Side-chain changes in a nanobody against a plasmid stabilization protein

The target was a plasmid stabilization protein from Methylocystis.

Target sequence: MTRKVAFSNATLRDLDEIFEYLAEQSQDLARARRLLDSILDHLEKIASFSTMFGRPRDELALGLRGFAYKKYVIYLRYEGKSLLVVNILHARRDAQALFGPEGGPSP

Starting nanobody, numbered sequentially along the chain: QVQLQESGGGLVQAGGSLRLSCAASGSDVIRNMKGWYRQAPGKQRELVAHSNRQGSTLYADSVKGRFTISRDNAKNTVYLQMNSLKPEDTAVYYCNALTINPELGRANYWGQGTQVTVSS

Predicted structure:
Amino acid sequence: MTRKVAFSNATLRDLDEIFEYLAEQSQDLARARRLLDSILDHLEKIASFSTMFGRPRDELALGLRGFAYKKYVIYLRYEGKSLLVVNILHARRDAQALFGPEGGPSP
Amino acid sequence: QVQLQESGGGLVQAGGSLRLSCAASGSDVIRNMKGWYRQAPGKQRELVAHSNRQGSTLYADSVKGRFTISRDNAKNTVYLQMNSLKPEDTAVYYCNALTINPELGRANYWGQGTQVTVSS
């Protein structure tokens, strides 16, 4: 079963932040773009499998799953024929602060 | 589908200015990431200017302070204003849109390119 990848507004903001960070670190906008594209390619590949990817993270939000890719953790939720990407965060970020009682889910 | 058409290239003396245009058809430019790339003969294509979905901009160090990317959403057009041009800016310039659609995924669109030649 192949699912469609869907993106939350928070993920769209995360992708902008990731691109800007990668561009600053590499000082090479084309390389930063290729890294962004690799993340997006990987999401489409995951959505092509029938199995659900990632470790359950219900302690952060009900139905949330997370898996690592490069230096990021991709947070996602399986919603029928869609794979909703909820956030993409640098692995050193404190997810508890984002999804915990004070932070709440991204809009 | 998005179709992109560049215009505004040509021959210019060093120190001069050009404005490139990229007209888009078929979808909402406001939601697209936009970039200008250039490729000189024998070199890899490089990203020189980027505008995110909210209109924030980034530039390659080689053009920072001289080039400005901008948008006219009403005309579905992205511009590259190039000032203080140098011979090393000589290249074919391409515009690019990365569309991330919540329901359809992503698509990456390129224009055909426009030649910019800067003479000394």

All structures and binding outcomes below were computed, and none rests on an experimental measurement.

1. The first mutant, L58D/G105Q, changed the nanobody's CDR2 and CDR3. The starting design had no reliably modelled position on the target, so the old contacts were unknown. Predicted affinity fell. The mutant could not be placed either, leaving the loss unexplained.

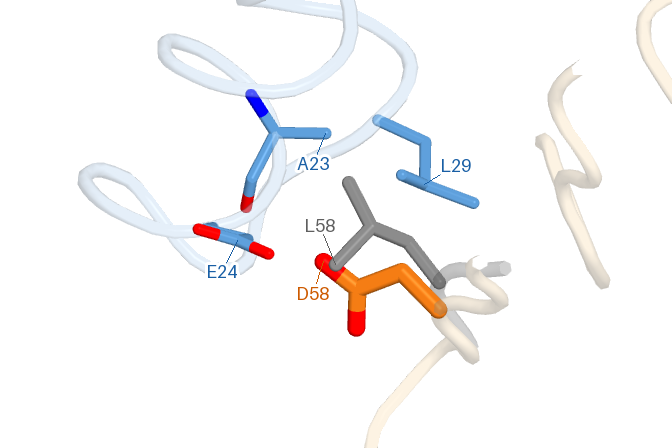
L58D near target A23, E24 and L29, with the old binder laid onto the new pose (old side chain gray, new orange, target residues blue). Only one of the repeated predictions is pictured each time, with dashes for its possible hydrogen bonds; the discussion ignores those that don't recur across predictions.

2. Y59K replaced a CDR2 tyrosine, whose contacts were also unknown, with lysine. The mutant ranked about the same, and the parent sequence, meaning the best design so far, was retained. The binding geometry remained uncertain.

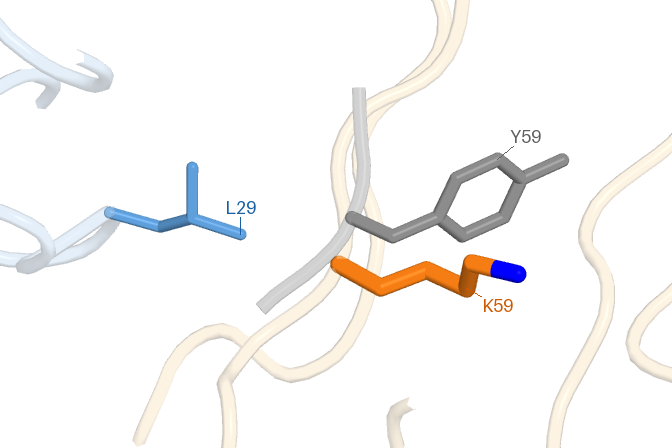
Y59K beside target L29.

3. Y59L/E103Y/R106I removed the same tyrosine and two CDR3 charges, none with an established partner. This mutant ranked worse. Without a trustworthy complex, no contact could account for the result.

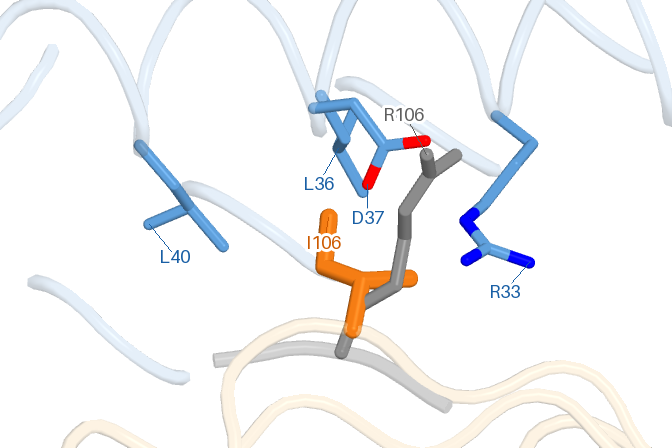
R106I near target R33, L36, D37 and L40, with the old binder laid onto the new pose.

4. Q54W/L58K/E103W put two tryptophans and a lysine at loop positions whose contacts were undefined. Predicted affinity decreased. The mutant found no convincing placement, and the starting design remained the parent sequence.

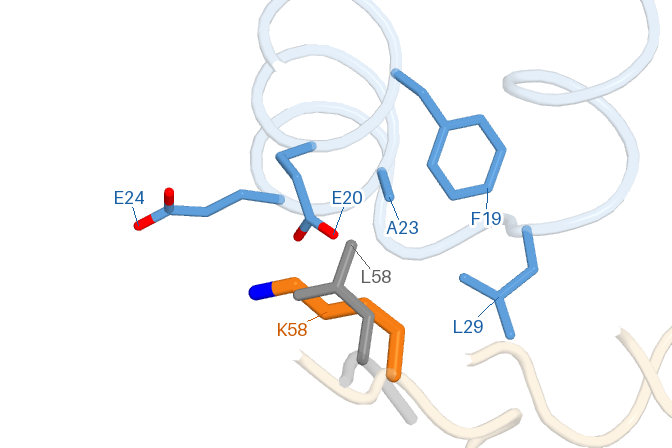
L58K near target F19, E20, A23, E24 and L29.

5. I100L exchanged a CDR3 isoleucine, again without known partners, for its isomer. Predicted affinity rose, and the change was kept. The complex could now be modelled with confidence, with L100 resting against target F7, L12 and L40. Moving the branch one carbon farther from the backbone probably suited this hydrophobic patch, where a strand met the helices.

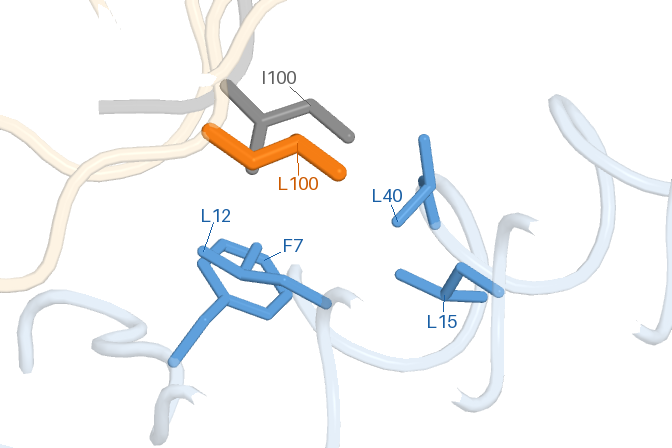
I100L among target F7, L12, L15 and L40.

6. L104V/G105L altered CDR3 where L104 made a backbone hydrogen bond to target K4 and G105 grazed target K4, V5 and F7. The mutant ranked worse and was set aside. Its placement became uncertain. A branched valine or the loss of glycine might have restricted the loop, but the two effects were not separated.

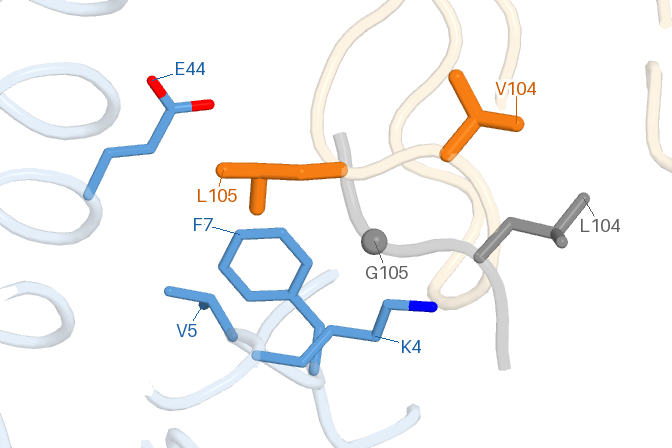
L104V/G105L near target K4, V5, F7 and E44.

7. N101S/L104G replaced N101, which lightly touched target F7, and L104, with its backbone bond to target K4. Predicted affinity increased, and both changes were carried forward. S101 only brushed target A6 and F7, G104 skimmed target K4, V5 and A6, and binder R53 lost a hydrogen bond to the backbone of target L12. These contacts did not explain the gain, although smaller residues may have eased the loop's fit beside the strand.

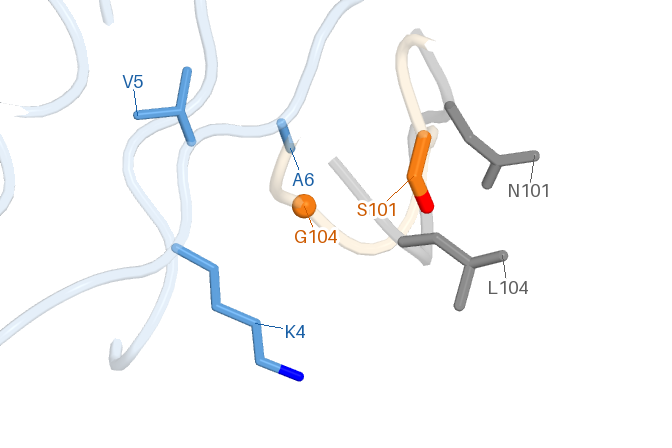
N101S/L104G beside target K4, V5 and A6.

8. N96S shortened a CDR3 residue that hydrogen-bonded to target R33. Predicted affinity fell, so asparagine stayed. Serine made no lasting contact, and target R33 also lost its packing with binder L98 and its hydrogen bond to binder N108. The longer amide apparently helped hold the arginine where its other partners could reach it.

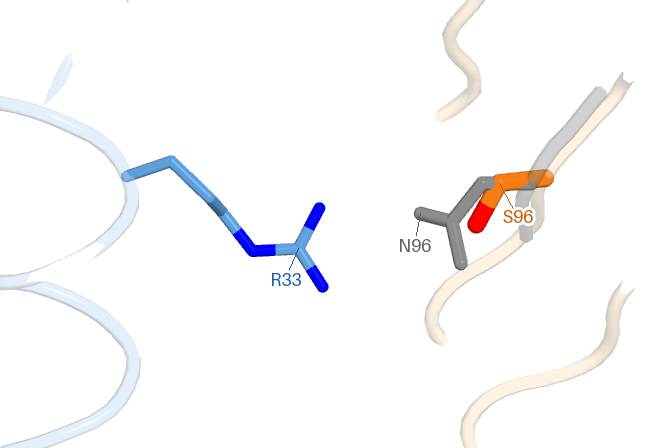
N96S beside target R33.

9. R106Y replaced a CDR3 arginine that lay against target L40 and formed salt bridges with target D41 and E44. The mutant ranked far worse than the parent sequence. It could no longer be positioned reliably, plausibly because a neutral ring could not complement this acidic stretch of helix.

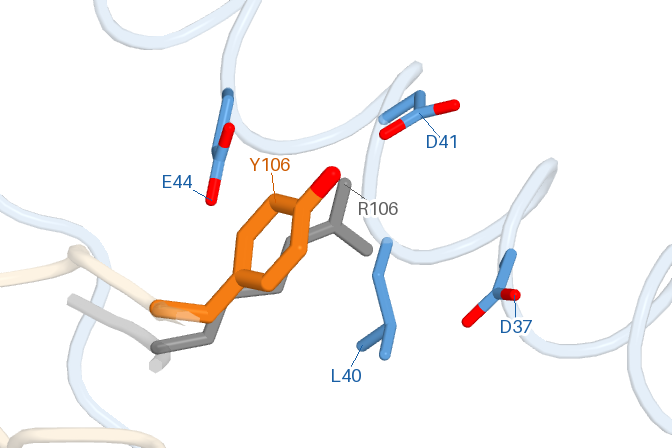
R106Y near target D37, L40, D41 and E44, with the mutant laid onto the earlier design's pose.

10. N52H/L100Y changed N52 in CDR2, which contacted target D16 and hydrogen-bonded to target E20, together with L100 on the hydrophobic patch. Predicted affinity decreased sharply, and neither change was kept. No dependable complex emerged. Tyrosine may have been too large or polar for the patch, though the histidine could also have been responsible.

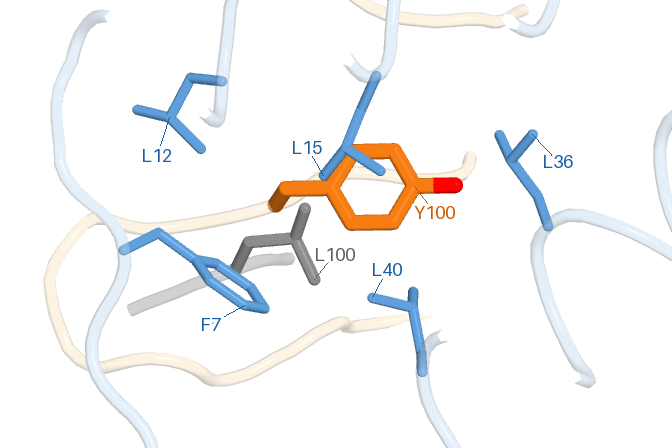
L100Y among target F7, L12, L15, L36 and L40.

11. Y59F/N108G altered Y59, in marginal contact with target L29, and the CDR3 residue N108, hydrogen-bonded to target R33. This mutant ranked far worse and was dropped. F59 still only grazed L29, while G108 had no stable partner. Binder K64 gained a hydrogen bond to target Q27, but binder L58 and L98 lost their packing against target F19 and R33, respectively. Disruption around R33 seemed the likelier cause, as with N96S, although N108G was not tested alone.

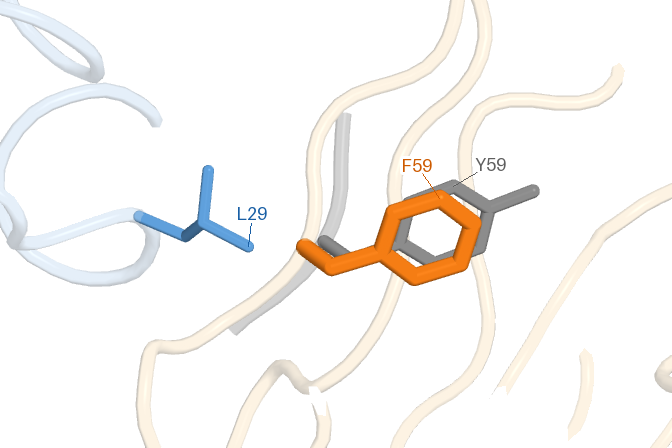
Y59F beside target L29.

12. L100F enlarged the leucine seated against target F7, L12 and L40. Predicted affinity fell steeply, and leucine was retained. Phenylalanine kept those partners and also reached target L15, while binder R53 lost its packing against target L12. Taken with I100L, this suggested that the patch selected for shape, and that a rigid ring could add contact yet disturb its neighbors.

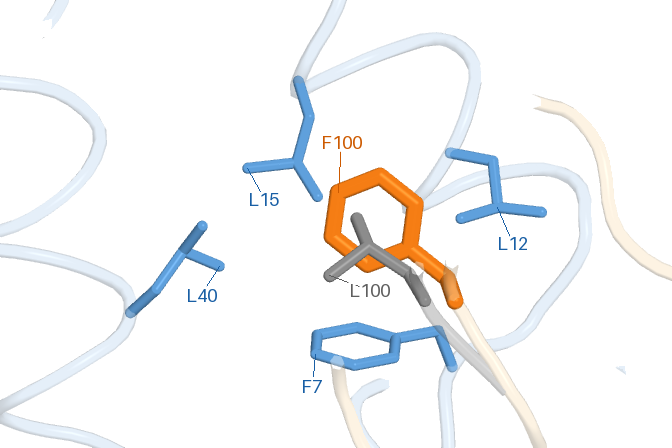
L100F among target F7, L12, L15 and L40.

13. P102Y replaced a CDR3 proline that just reached target A6 and F7. The mutant ranked better and became the parent sequence. Y102 lay against target A6 and L84, hydrogen-bonded to target E79, and paired its backbone with that of target F7. Binder E103 also gained a backbone hydrogen bond to target K4. Proline lacks an amide hydrogen, so replacing it probably helped the loop pair with the strand, while tyrosine supplied a ring and a hydroxyl. These gains apparently outweighed the lost packing of binder L98 against target R33.

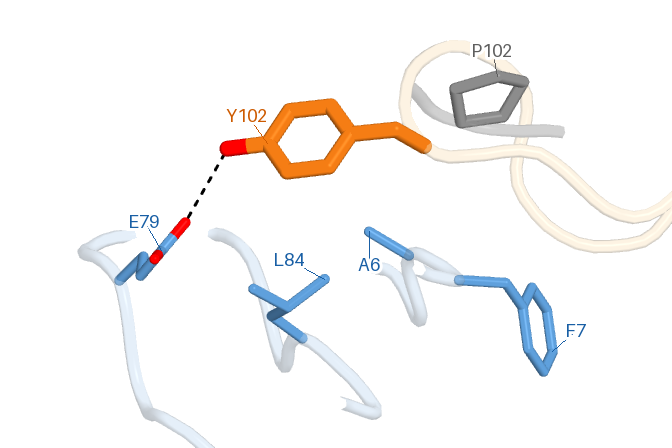
P102Y near target A6, F7, E79 and L84.

14. S101R/R106Y changed S101, by now hydrogen-bonded backbone to backbone with target F7, and R106, which contacted target F7 and L40 and formed salt bridges with target D37, D41 and E44. A large decrease in predicted affinity followed, and the pair was discarded. R101 merely brushed the strand, while Y106 lay against target L40 and E44 and hydrogen-bonded to D41. Binder Y102 gained packing against target F7 but lost its backbone bond there and its contacts with target E79 and L84. Both the missing salt bridges and the disturbed strand pairing probably contributed.

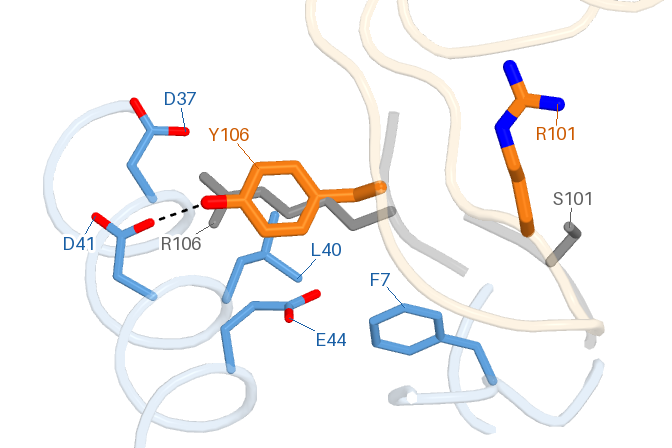
S101R/R106Y near target F7, D37, L40, D41 and E44.

15. R53S/S56K/L58F altered CDR2. R53 had contacted target L12 and formed a salt bridge with target D16, S56 had grazed target E20, and L58 had rested against target F19, E20 and L29. Predicted affinity rose, and all three changes were kept. S53 still met L12 and hydrogen-bonded to D16 through both backbone and side chain. K56 lay against E20 in a new salt bridge, and F58 kept the leucine's partners, while binder N52 lost its bond to E20. The new charge pair, the serine's bonds or the broader ring could each have helped, but none was tested separately.

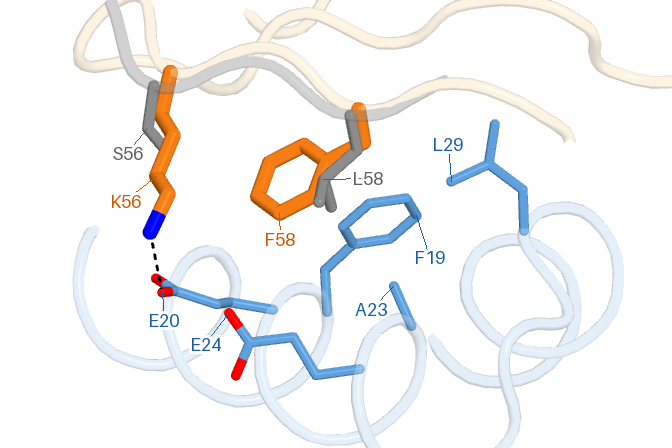
S56K/L58F near target F19, E20, A23, E24 and L29.

16. D28V replaced a CDR1 aspartate that had no persistent contact with the target. Predicted affinity was essentially unchanged, and the parent sequence stood. Valine likewise found no partner, which probably explained the indifference. Elsewhere, binder N32 gained contact with target L12 and binder G104 a backbone bond to target K4, while binder M33 lost its packing against target D16.

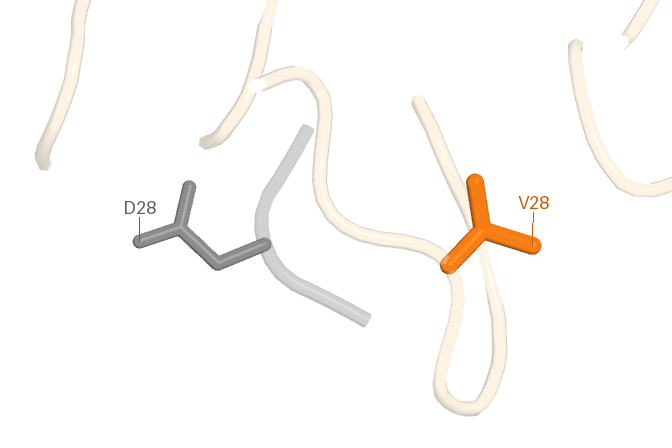
D28V, with the old binder laid onto the new pose and no target residue close enough to draw.

17. Q54A trimmed a CDR2 glutamine that lightly touched target D16. The mutant ranked about the same and was not adopted. Alanine made similarly slight contact, suggesting that the amide had contributed little.

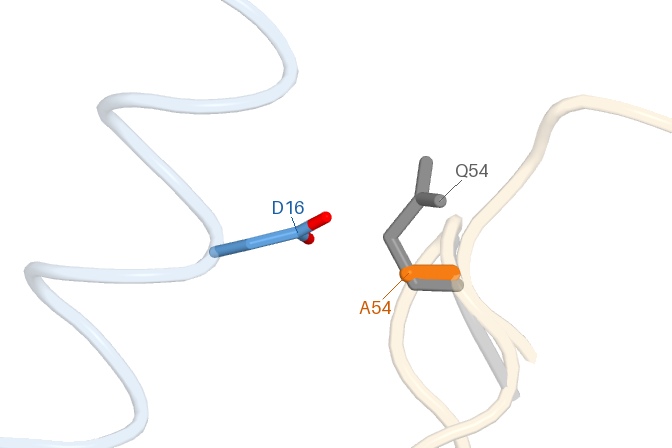
Q54A beside target D16.

The best design was mutant 15, which carried R53S/S56K/L58F/I100L/N101S/P102Y/L104G. It ranked far better than the start in predicted affinity, and its interface was modelled with confidence.

Final sequence: QVQLQESGGGLVQAGGSLRLSCAASGSDVIRNMKGWYRQAPGKQRELVAHSNSQGKTFYADSVKGRFTISRDNAKNTVYLQMNSLKPEDTAVYYCNALTLSYEGGRANYWGQGTQVTVSS

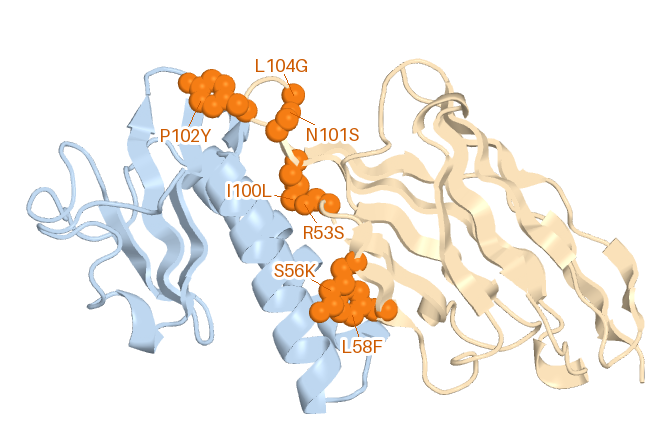
The final complex, with the target pale blue, the binder pale orange and side chains that differ from the start as orange spheres.

The predictions favored a binder whose CDR3 matched the target in both shape and charge. Leucine at binder position 100 suited the hydrophobic patch of target F7, L12 and L40, and arginine at 106 complemented target D37, D41 and E44. Binder S101 and Y102 paired with the backbone of target F7, the tyrosine also reaching target E79 and L84, and small residues at 101 and 104 were favored as a pair. Asparagines at binder 96 and 108 held target R33, along with framework Y37, which was never varied. In CDR2, the favored combination was a small polar residue at 53 for target D16, a positive charge at 56 for target E20, and an aromatic ring at 58 against target F19 and L29.

The predictions argued against aromatic rings at binder position 100, removing the charge at 106, shortening the partners of target R33, and keeping proline at 102. The single changes tried at the peripheral binder positions 28, 54 and 59 made little predicted difference.